# Substitutions in an antibody Fv against arsenate reductase

The starting design was an antibody Fv modelled against arsenate reductase (glutaredoxin), with its light chain forming most of the interface. All structures and binding effects were computed rather than measured, and may be mistaken. Numbering is sequential within each chain, not by an antibody scheme.

Target: MIQIYHNSRCGKSRECLAFLEDSGKEYEVVKYLENVPTFEELKSIIEKLGIKPIELVRQKEKVWIENFKNQTMSDDLIIQTMLNNPILIERPIVINGKKAVIARPLENAATII

Starting design: VH: EVKLVESGGGLVKLGGSLKLSCAASGFDFSKEMMSWVRQTPEKRLELVAAISKDGSKAYYPDTVKGLFTISRDNAKNTLYLQMSRLKSEDTALYYCTRALFNSKYQLILAYWGQGTSVTVSS VL: DIVLTQSTSSLSASLGDRVTITCRASQDIDDSLSWYQQRPDGTVKLLIYYEDDLASGVPSRFSGSGSGTDYSLTITNLEQEDIATYFCQQDVDPPDVTFGGGTKLEIK

Co-folded model of the target and the binder:
């Protein structure tokens, strides 16, 4: 089952949703701002992405700049910070089994579906 | 080269009607979502109508709902705006636009015509 | 409706300058913001969409930035052809869209 971690107010997230609809493949929408993942779920996603947790953070957000930018943080603390502030999670994320991508650019999603 | 050429503007009396046309070329018109945007004399831009690629769904803001009708003829590559019961606030430059994405999830206006002027006089 | 405010209605600058045009939304629009250039002859061109993606054929001296409610268009190395009025536009919940009031850029 393909999953998209989706923010409907984000244009790139909506573009990716449209791509999945047009593909004809079965998928599930995860509205992560309303249904925040568990620590274990987000950590698993980051492992599938093959990135460090800091690379998933939307570091231009005011909440990050004002509260966290100048701190030395462990990977686990960065993950917990995103869970406490889900707007910080970069979107959209497409997950297909053991593979995941950030669909920025959208073409990344095509490589795993 | 994408081309959008509006026509049908002019001077019209309060309460009158006018039909605008937009001739499209340089792309497959039948595959693209289209819109009308107007610019008031105060230079404000306002969407006045949008239409799906097959013409089956149309959107209007409340300001013109029930007064304006967007339509398309995909065989003629032409977009239309039928305007009724025109008011002084409908005086504007009317642009034909083509969306960047053919999707209900965005409305981003990649291509604009030159505009056709509508003046509503007393 | 989501109101977009471009607090500067008119801006004067010199060729070669760097200018920044701002757009503030009445609520969070999550990077669903586009910028348009309207030249004096009335021609309109999409510059930027999704907050910072350059539209096809737009020079790299144009860039977008911002998040949440606060967005900016930056133009570097101003050229004569950049004389125009610049509009922001949101599409956070399409097809319901609104535009900013515009910022007219003049070159001395």
């Amino acid at each position: 089952m393909i999953q998209i971690y989706h923010n409907s107010r984000c244009g790139k997230s909506r573009e990716c949703l449209a791509f999945l609809e047009d593909s004809g493949k079965e998928y599930e929408v995860v509205k992560y701002l309303e249904n925040v993942p568990t620590f274990e779920e987000l950590k698993s996603i980051i492992e599938k992405l093959g990135i460090k947790p800091i690379e998933l953070v939307r570091q231009k957000e005011k909440v990050w700049i004002e509260n966290f930018k100048n701190q030395t943080m462990s990977d686990d603390l960065i993950i917990q910070t995103m869970l406490n502030n889900p707007i910080l999670i970069e979107r959209p994320i497409v997950i297909n089994g053991k593979k995941a991508v950030i669909a920025r650019p959208l073409e990344n999603a095509a490589t795993i579906i | 080269e994408v081309k959008l050429v509006e026509s049908g503007g002019g001077l019209v009396k309060l309460g009158g009607s006018l039909k605008l046309s937009c001739a499209a070329s340089g792309f497959d018109f039948s595959k693209e979502m289209m819109s009308w945007v107007r610019q008031t004399p105060e230079k404000r831009l306002e969407l006045v109508a949008a239409i799906s690629k097959d013409g089956s769904k149309a959107y209007y803001p409340d300001t013109v709902k029930g007064l304006f009708t967007i339509s398309r003829d995909n065989a003629k590559n032409t977009l239309y705006l039928q305007m009724s019961r025109l008011k002084s606030e409908d005086t504007a430059l009317y642009y034909c636009t083509r969306a960047l994405f053919n999707s209900k999830y965005q409305l981003i206006l990649a291509y604009w015509g030159q505009g056709t002027s509508v003046t509503v006089s007393s | 409706d989501i109101v977009l405010t471009q607090s500067t209605s008119s801006l004067s600058a010199s060729l070669g300058d760097r200018v920044t045009i701002t757009c503030r939304a009445s609520q969070d629009i999550d990077d669903s913001l586009s910028w348009y250039q309207q030249r004096p002859d009335g021609t309109v061109k999409l510059l930027i969409y999704y907050e910072d993606d350059l539209a096809s054929g737009v020079p790299s001296r144009f860039s977008g930035s911002g998040s949440g409610t606060d967005y900016s268009l930056t133009i570097t190395n101003l050229e004569q052809e950049d004389i125009a009025t610049y509009f922001c536009q949101q599409d956070v919940d399409p097809p319901d869209v609104t535009f900013g009031g515009g910022t007219k850029l003049e070159i001395k």

Acidic light-chain residues faced a basic surface. Light D30 paired with target R9, light D31 with target R58, K60 and R91, and light E51 with target K60. Light D53, D70 and D91 paired with target K12, K62 and R14, respectively. From CDR-H3, heavy F101 rested on target E15, and heavy Y105 lay along the same helix.

## Light D31->Y

Much weaker binding was computed for light D31->Y than for the starting design. The CDR-L1 aspartate had formed salt bridges with target R58, K60 and R91, and the mutant could not be placed reliably. A bulky, neutral ring was probably a poor replacement for a carboxylate amid this positive charge.

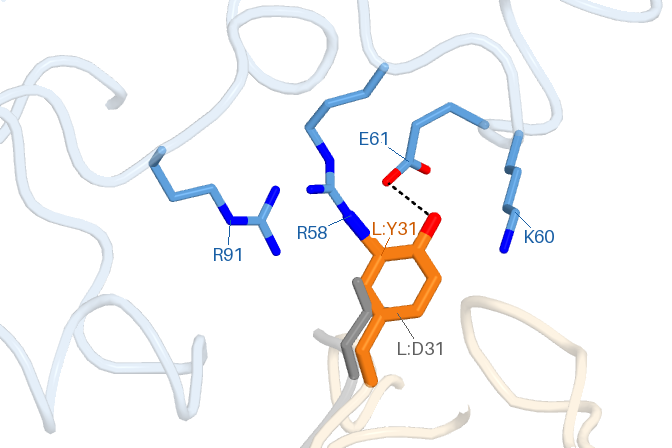
Light D31->Y, with the old side chain in gray, the new one in orange, and target R58, K60, E61 and R91 in blue. Dashes in these pictures mark polar contacts in a single prediction; some don't hold up in repeat predictions, and the text doesn't count them.

## Heavy S103->T

The complex bearing heavy S103->T was predicted to be tighter than the starting one, and this mutant became the current lead. Serine and threonine alike only grazed target A18, so the contacts did not explain the gain.

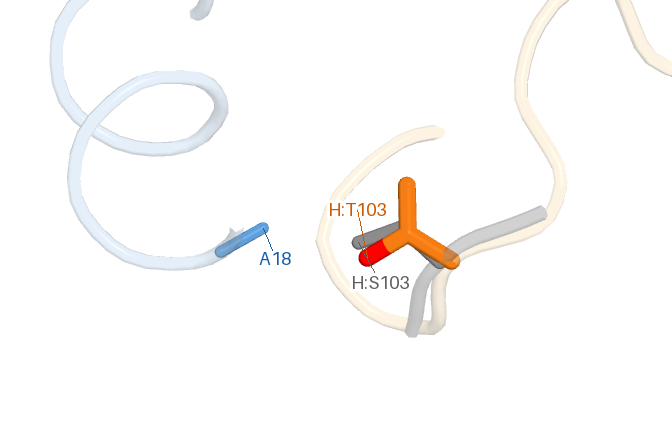
Heavy S103->T beside target A18.

## Light E51->Q

With light E51->Q, modelled binding dropped far below that of the current lead. The CDR-L2 glutamate had paired with target K60, whereas glutamine found no lasting partner. Target K60 also lost its bonds to light D31 and the light G66 backbone, and light Q27 released target R9. Since the two side chains are similar in size, the missing charge was the likely cause.

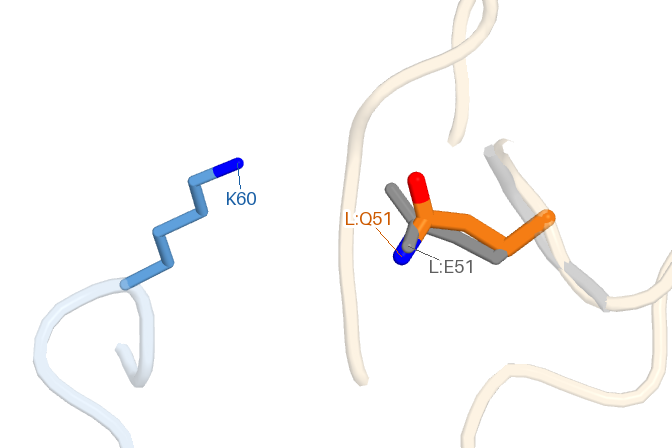
Light E51->Q beside target K60.

## Heavy T103->V/heavy Q106->H/light D31->Q

Computation gave much weaker binding for heavy T103->V/heavy Q106->H/light D31->Q than for the current lead. Heavy T103 had brushed target A18, heavy Q106 had hydrogen-bonded to the target G11 backbone, and light D31 had engaged the basic cluster. The mutant's position was uncertain. Neutralizing light D31 was a plausible cause, in line with the tyrosine result, but the effects could not be separated.

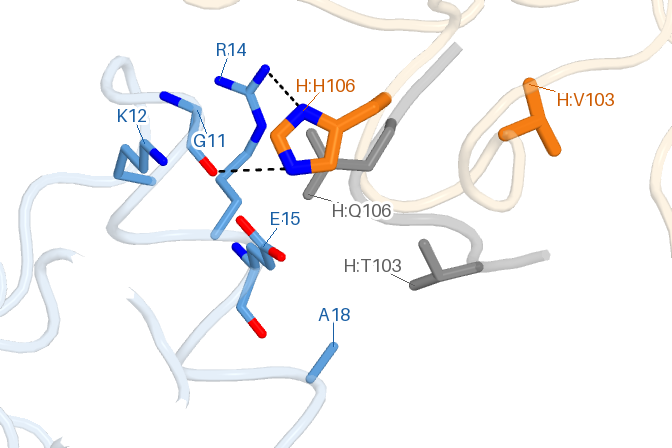
Heavy Q106->H/heavy T103->V with target G11, K12, R14, E15 and A18.

## Heavy T103->L/light V92->Q

The complex with heavy T103->L/light V92->Q was predicted to be far looser than with the current lead. Light V92 in CDR-L3 had packed against target R9 while its backbone bonded to target R14, and heavy T103 had sat at the interface margin. No dependable arrangement emerged, leaving open whether the polar glutamine, the larger leucine or both were responsible.

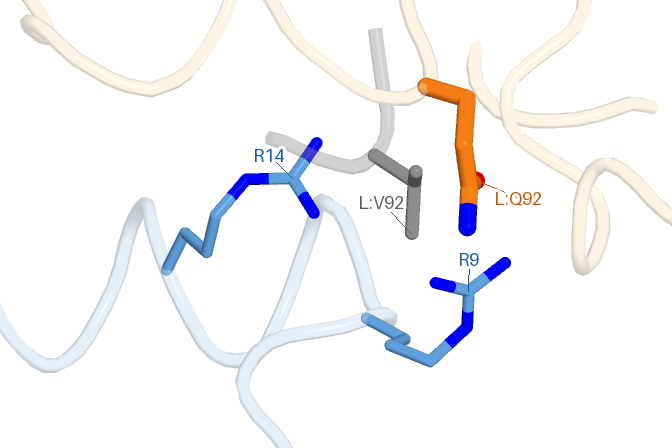
Light V92->Q with target R9 and R14.

## Heavy Q106->N/light D28->W

With heavy Q106->N/light D28->W, binding rose in the model, and this mutant became the current lead. Light W28 kept the backbone hydrogen bond to target R9 and added packing against target R9, L33 and I87. The shorter heavy N106 gave up the bond to target G11 and only skimmed the helix.

Nearby, light D30 gained packing against target C10 but lost a backbone bond to target R91. Light D31 and E51 both released target K60, and light D31 picked up target R104. The K60 salt bridges thus appeared dispensable here, with both acids still present. Hydrophobic packing may have compensated, although neither substitution was tested alone.

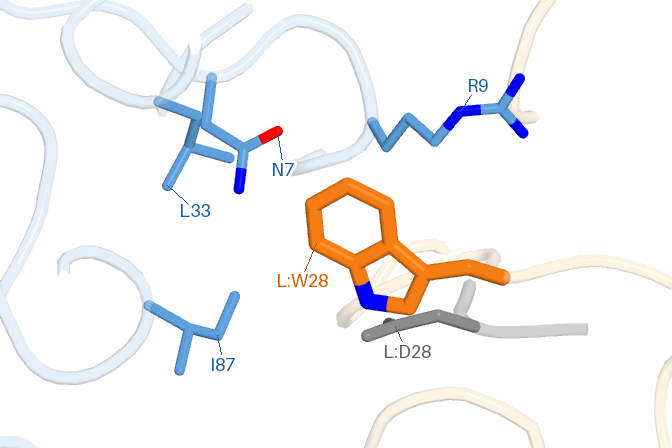
Light D28->W with target N7, R9, L33 and I87.

## Heavy F101->Y/light D30->N

Far weaker binding was computed for heavy F101->Y/light D30->N. In the current lead, heavy F101 lay against target E15, while light D30 packed against target R9 and C10 and paired with target R58 and R91. The mutant had no trustworthy placement, so the effect of the added hydroxyl could not be distinguished from that of exchanging a carboxylate for an amide.

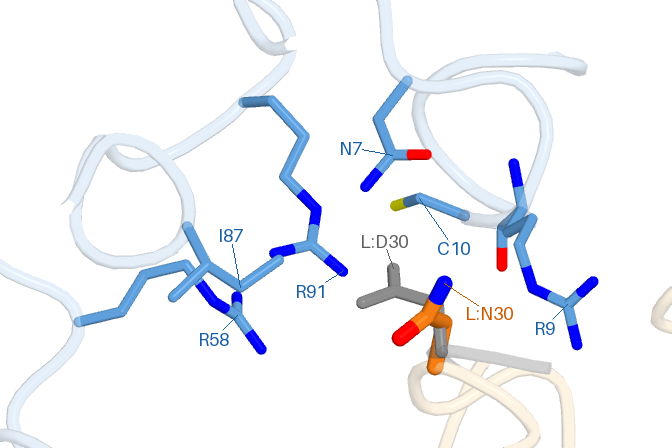
Light D30->N with target N7, R9, C10, R58, I87 and R91.

## Heavy N106->W

The complex bearing heavy N106->W was expected to be much looser than that of the current lead. Where asparagine had made only glancing contact, tryptophan pressed against target R14, E15 and A18, but light W28 lost its packing with target L33. The large ring may have shifted the Fv on the helix, costing more than the added contact returned.

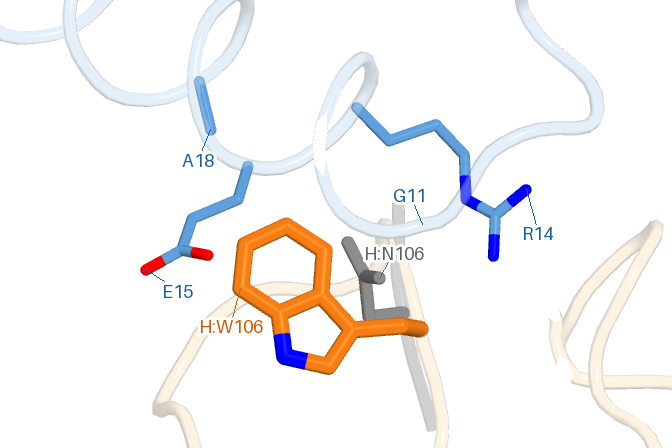
Heavy N106->W with target G11, R14, E15 and A18.

## Heavy S52->R/light D30->S

With heavy S52->R/light D30->S, predicted binding fell below that of the current lead. Heavy position 52 in CDR-H2 made no sustained target contact in either form. Light S30 still packed against target R9 and C10, but a hydrogen bond to target R91 replaced the salt bridges to target R58 and R91. That exchange may have been costly in this background, as may adding positive charge against a basic target surface.

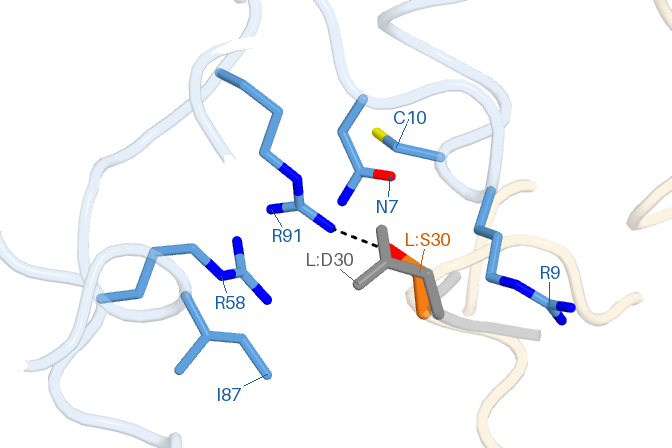
Light D30->S with target N7, R9, C10, R58, I87 and R91.

## Heavy D28->T/light D30->S/light D96->S

Weaker binding than the current lead's was computed for heavy D28->T/light D30->S/light D96->S. Neither heavy position 28 nor light position 96 engaged the target consistently, before or after. Light S30 touched target R9 and hydrogen-bonded to target R91, but lacked the aspartate's salt bridges and its packing with target C10. Light E51 regained target K60. The overall loss of negative charge may have reduced long-range attraction.

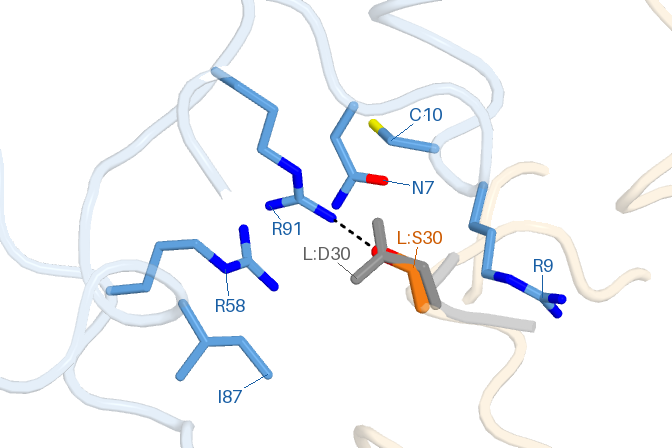
Light D30->S near target N7, R9, C10, R58, I87 and R91.

## Heavy F101->K/light W28->D/light D30->S

The complex bearing heavy F101->K/light W28->D/light D30->S was predicted to be tighter, and this mutant replaced the current lead. Heavy K101 kept the packing against target E15 and added a salt bridge to it. The restored light D28 traded the tryptophan's packing for a salt bridge to target R9, retaining the backbone bond. Light S30 lost the aspartate's salt bridges but stayed against target R9 and C10, and hydrogen-bonded to target N7 and, through its own backbone, to target R91.

Target K60 again engaged light D31, E51 and G66, while light D31 left target R104. Since light S30 had also appeared in two poorer mutants, its value probably depended on the accompanying substitutions, and the gain could be assigned only to the combination.

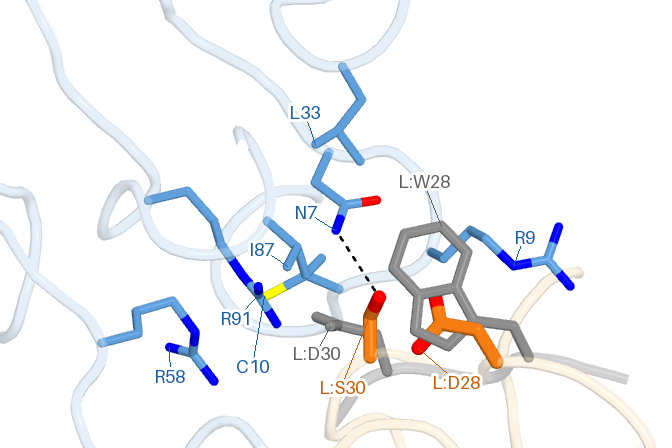
Light D30->S/light W28->D with target N7, R9, C10, L33, R58, I87 and R91.

## Heavy N106->Y/light S32->E/light D53->Q

With heavy N106->Y/light S32->E/light D53->Q, modelled binding dropped steeply from the current lead. Light S32 had hydrogen-bonded to target R14 and the backbone of target R9 and G11, light D53 had paired with target K12, and heavy N106 had skimmed the helix. The new geometry was unresolved. Crowding by tyrosine or glutamate and loss of the charge facing target K12 were all possible causes.

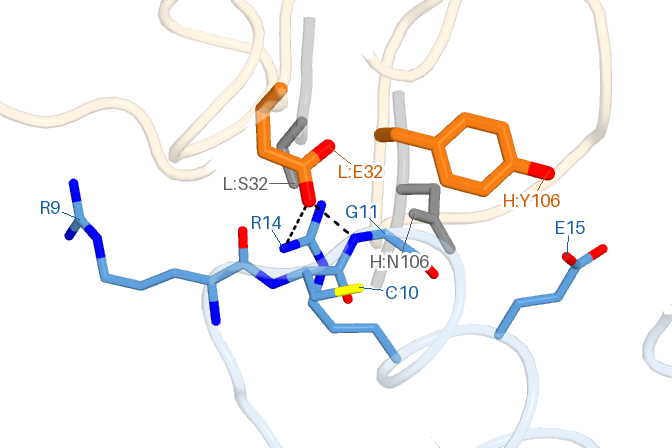
Light S32->E/heavy N106->Y with target R9, C10, G11, R14 and E15.

## Light S32->I/light D53->P/light D91->M

Computation gave far weaker binding for light S32->I/light D53->P/light D91->M than for the current lead. Light I32 replaced the serine's hydrogen bonds with packing against target R9 and R14. Light P53 lost target K12, and light M91 kept the backbone bond to target R14 without the salt bridge.

Heavy N106 gained packing against target R14, and light D31 a bond to the target G11 backbone. However, light Q27 and S30 lost their hydrogen bonds to target R9 and N7, respectively, and light D28 lost its salt bridge. Nonpolar contact apparently could not replace this polar network.

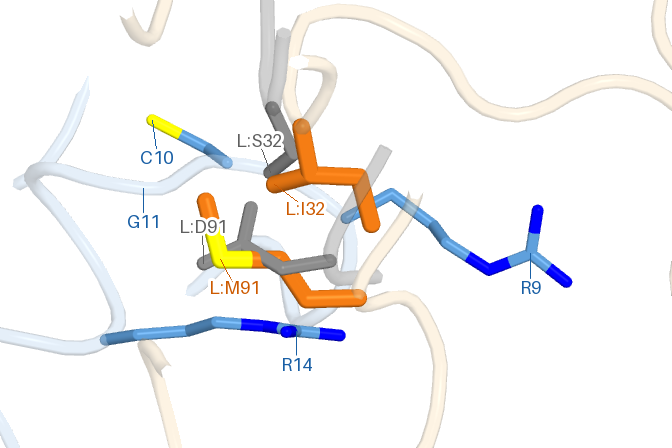
Light S32->I/light D91->M with target R9, C10, G11 and R14.

## Heavy Y105->W/light I29->Y/light D31->Q

The complex with heavy Y105->W/light I29->Y/light D31->Q was predicted to be much looser than with the current lead. Heavy Y105 had lain across target R14, L17, A18 and E21, hydrogen-bonding to E21 and, by its backbone, to R14. Light I29 had scarcely reached target R9. The mutant could not be positioned with confidence, as with every replacement of light D31, which suggested a role for the lost charge without excluding the larger rings.

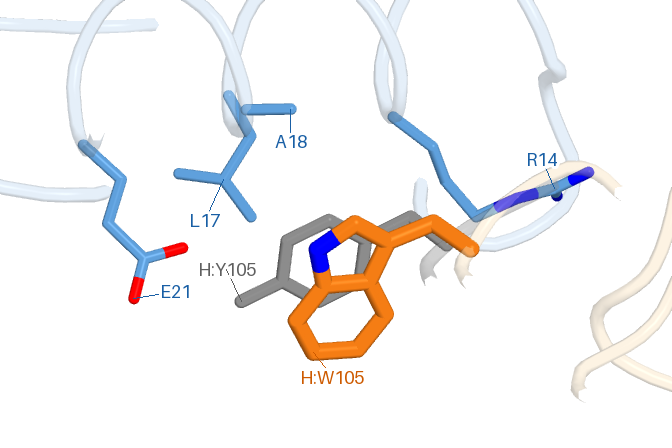
Heavy Y105->W with target R14, L17, A18 and E21.

## The resulting design

The best design was the heavy F101->K/light W28->D/light D30->S mutant, predicted to bind far better than the starting design. Its net substitutions were heavy F101->K/heavy S103->T/heavy Q106->N/light D30->S.

Final design: VH: EVKLVESGGGLVKLGGSLKLSCAASGFDFSKEMMSWVRQTPEKRLELVAAISKDGSKAYYPDTVKGLFTISRDNAKNTLYLQMSRLKSEDTALYYCTRALKNTKYNLILAYWGQGTSVTVSS VL: DIVLTQSTSSLSASLGDRVTITCRASQDISDSLSWYQQRPDGTVKLLIYYEDDLASGVPSRFSGSGSGTDYSLTITNLEQEDIATYFCQQDVDPPDVTFGGGTKLEIK

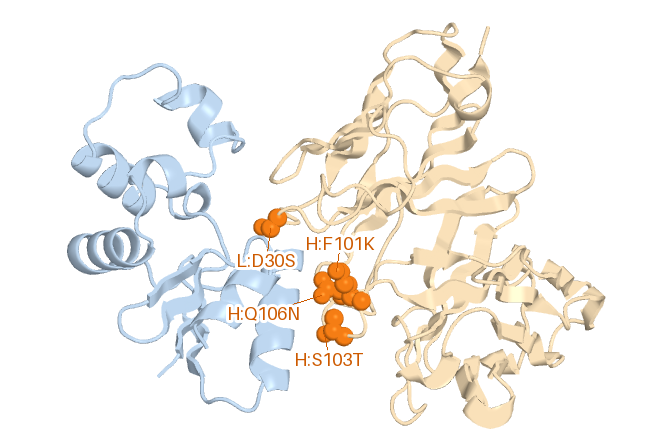
The final complex, with the target in pale blue, the binder in pale orange, and side chains that differ from the start as orange spheres.

## What the predictions favored

The predictions favored an acidic light chain against the target's basic surface. The clearest cases, each tested alone, were light D31 facing target R58, K60 and R91, and light E51 near target K60. Combined mutants gave less direct support for acids at light 53 and 91, facing target K12 and R14, a small hydrogen-bonding residue at light 32, and valine at light 92. Light 28 accommodated aspartate or tryptophan, while light S30 was favored only alongside light D28 and heavy K101.

Along the target helix, the preferred CDR-H3 combined lysine at heavy 101 opposite target E15, threonine at heavy 103, tyrosine at heavy 105 reaching target E21, and a compact asparagine at heavy 106. The predictions disfavored neutralizing light D31 or E51, placing a large ring at heavy 106, and exchanging the polar contacts around target R9, K12 and R14 for hydrophobic ones.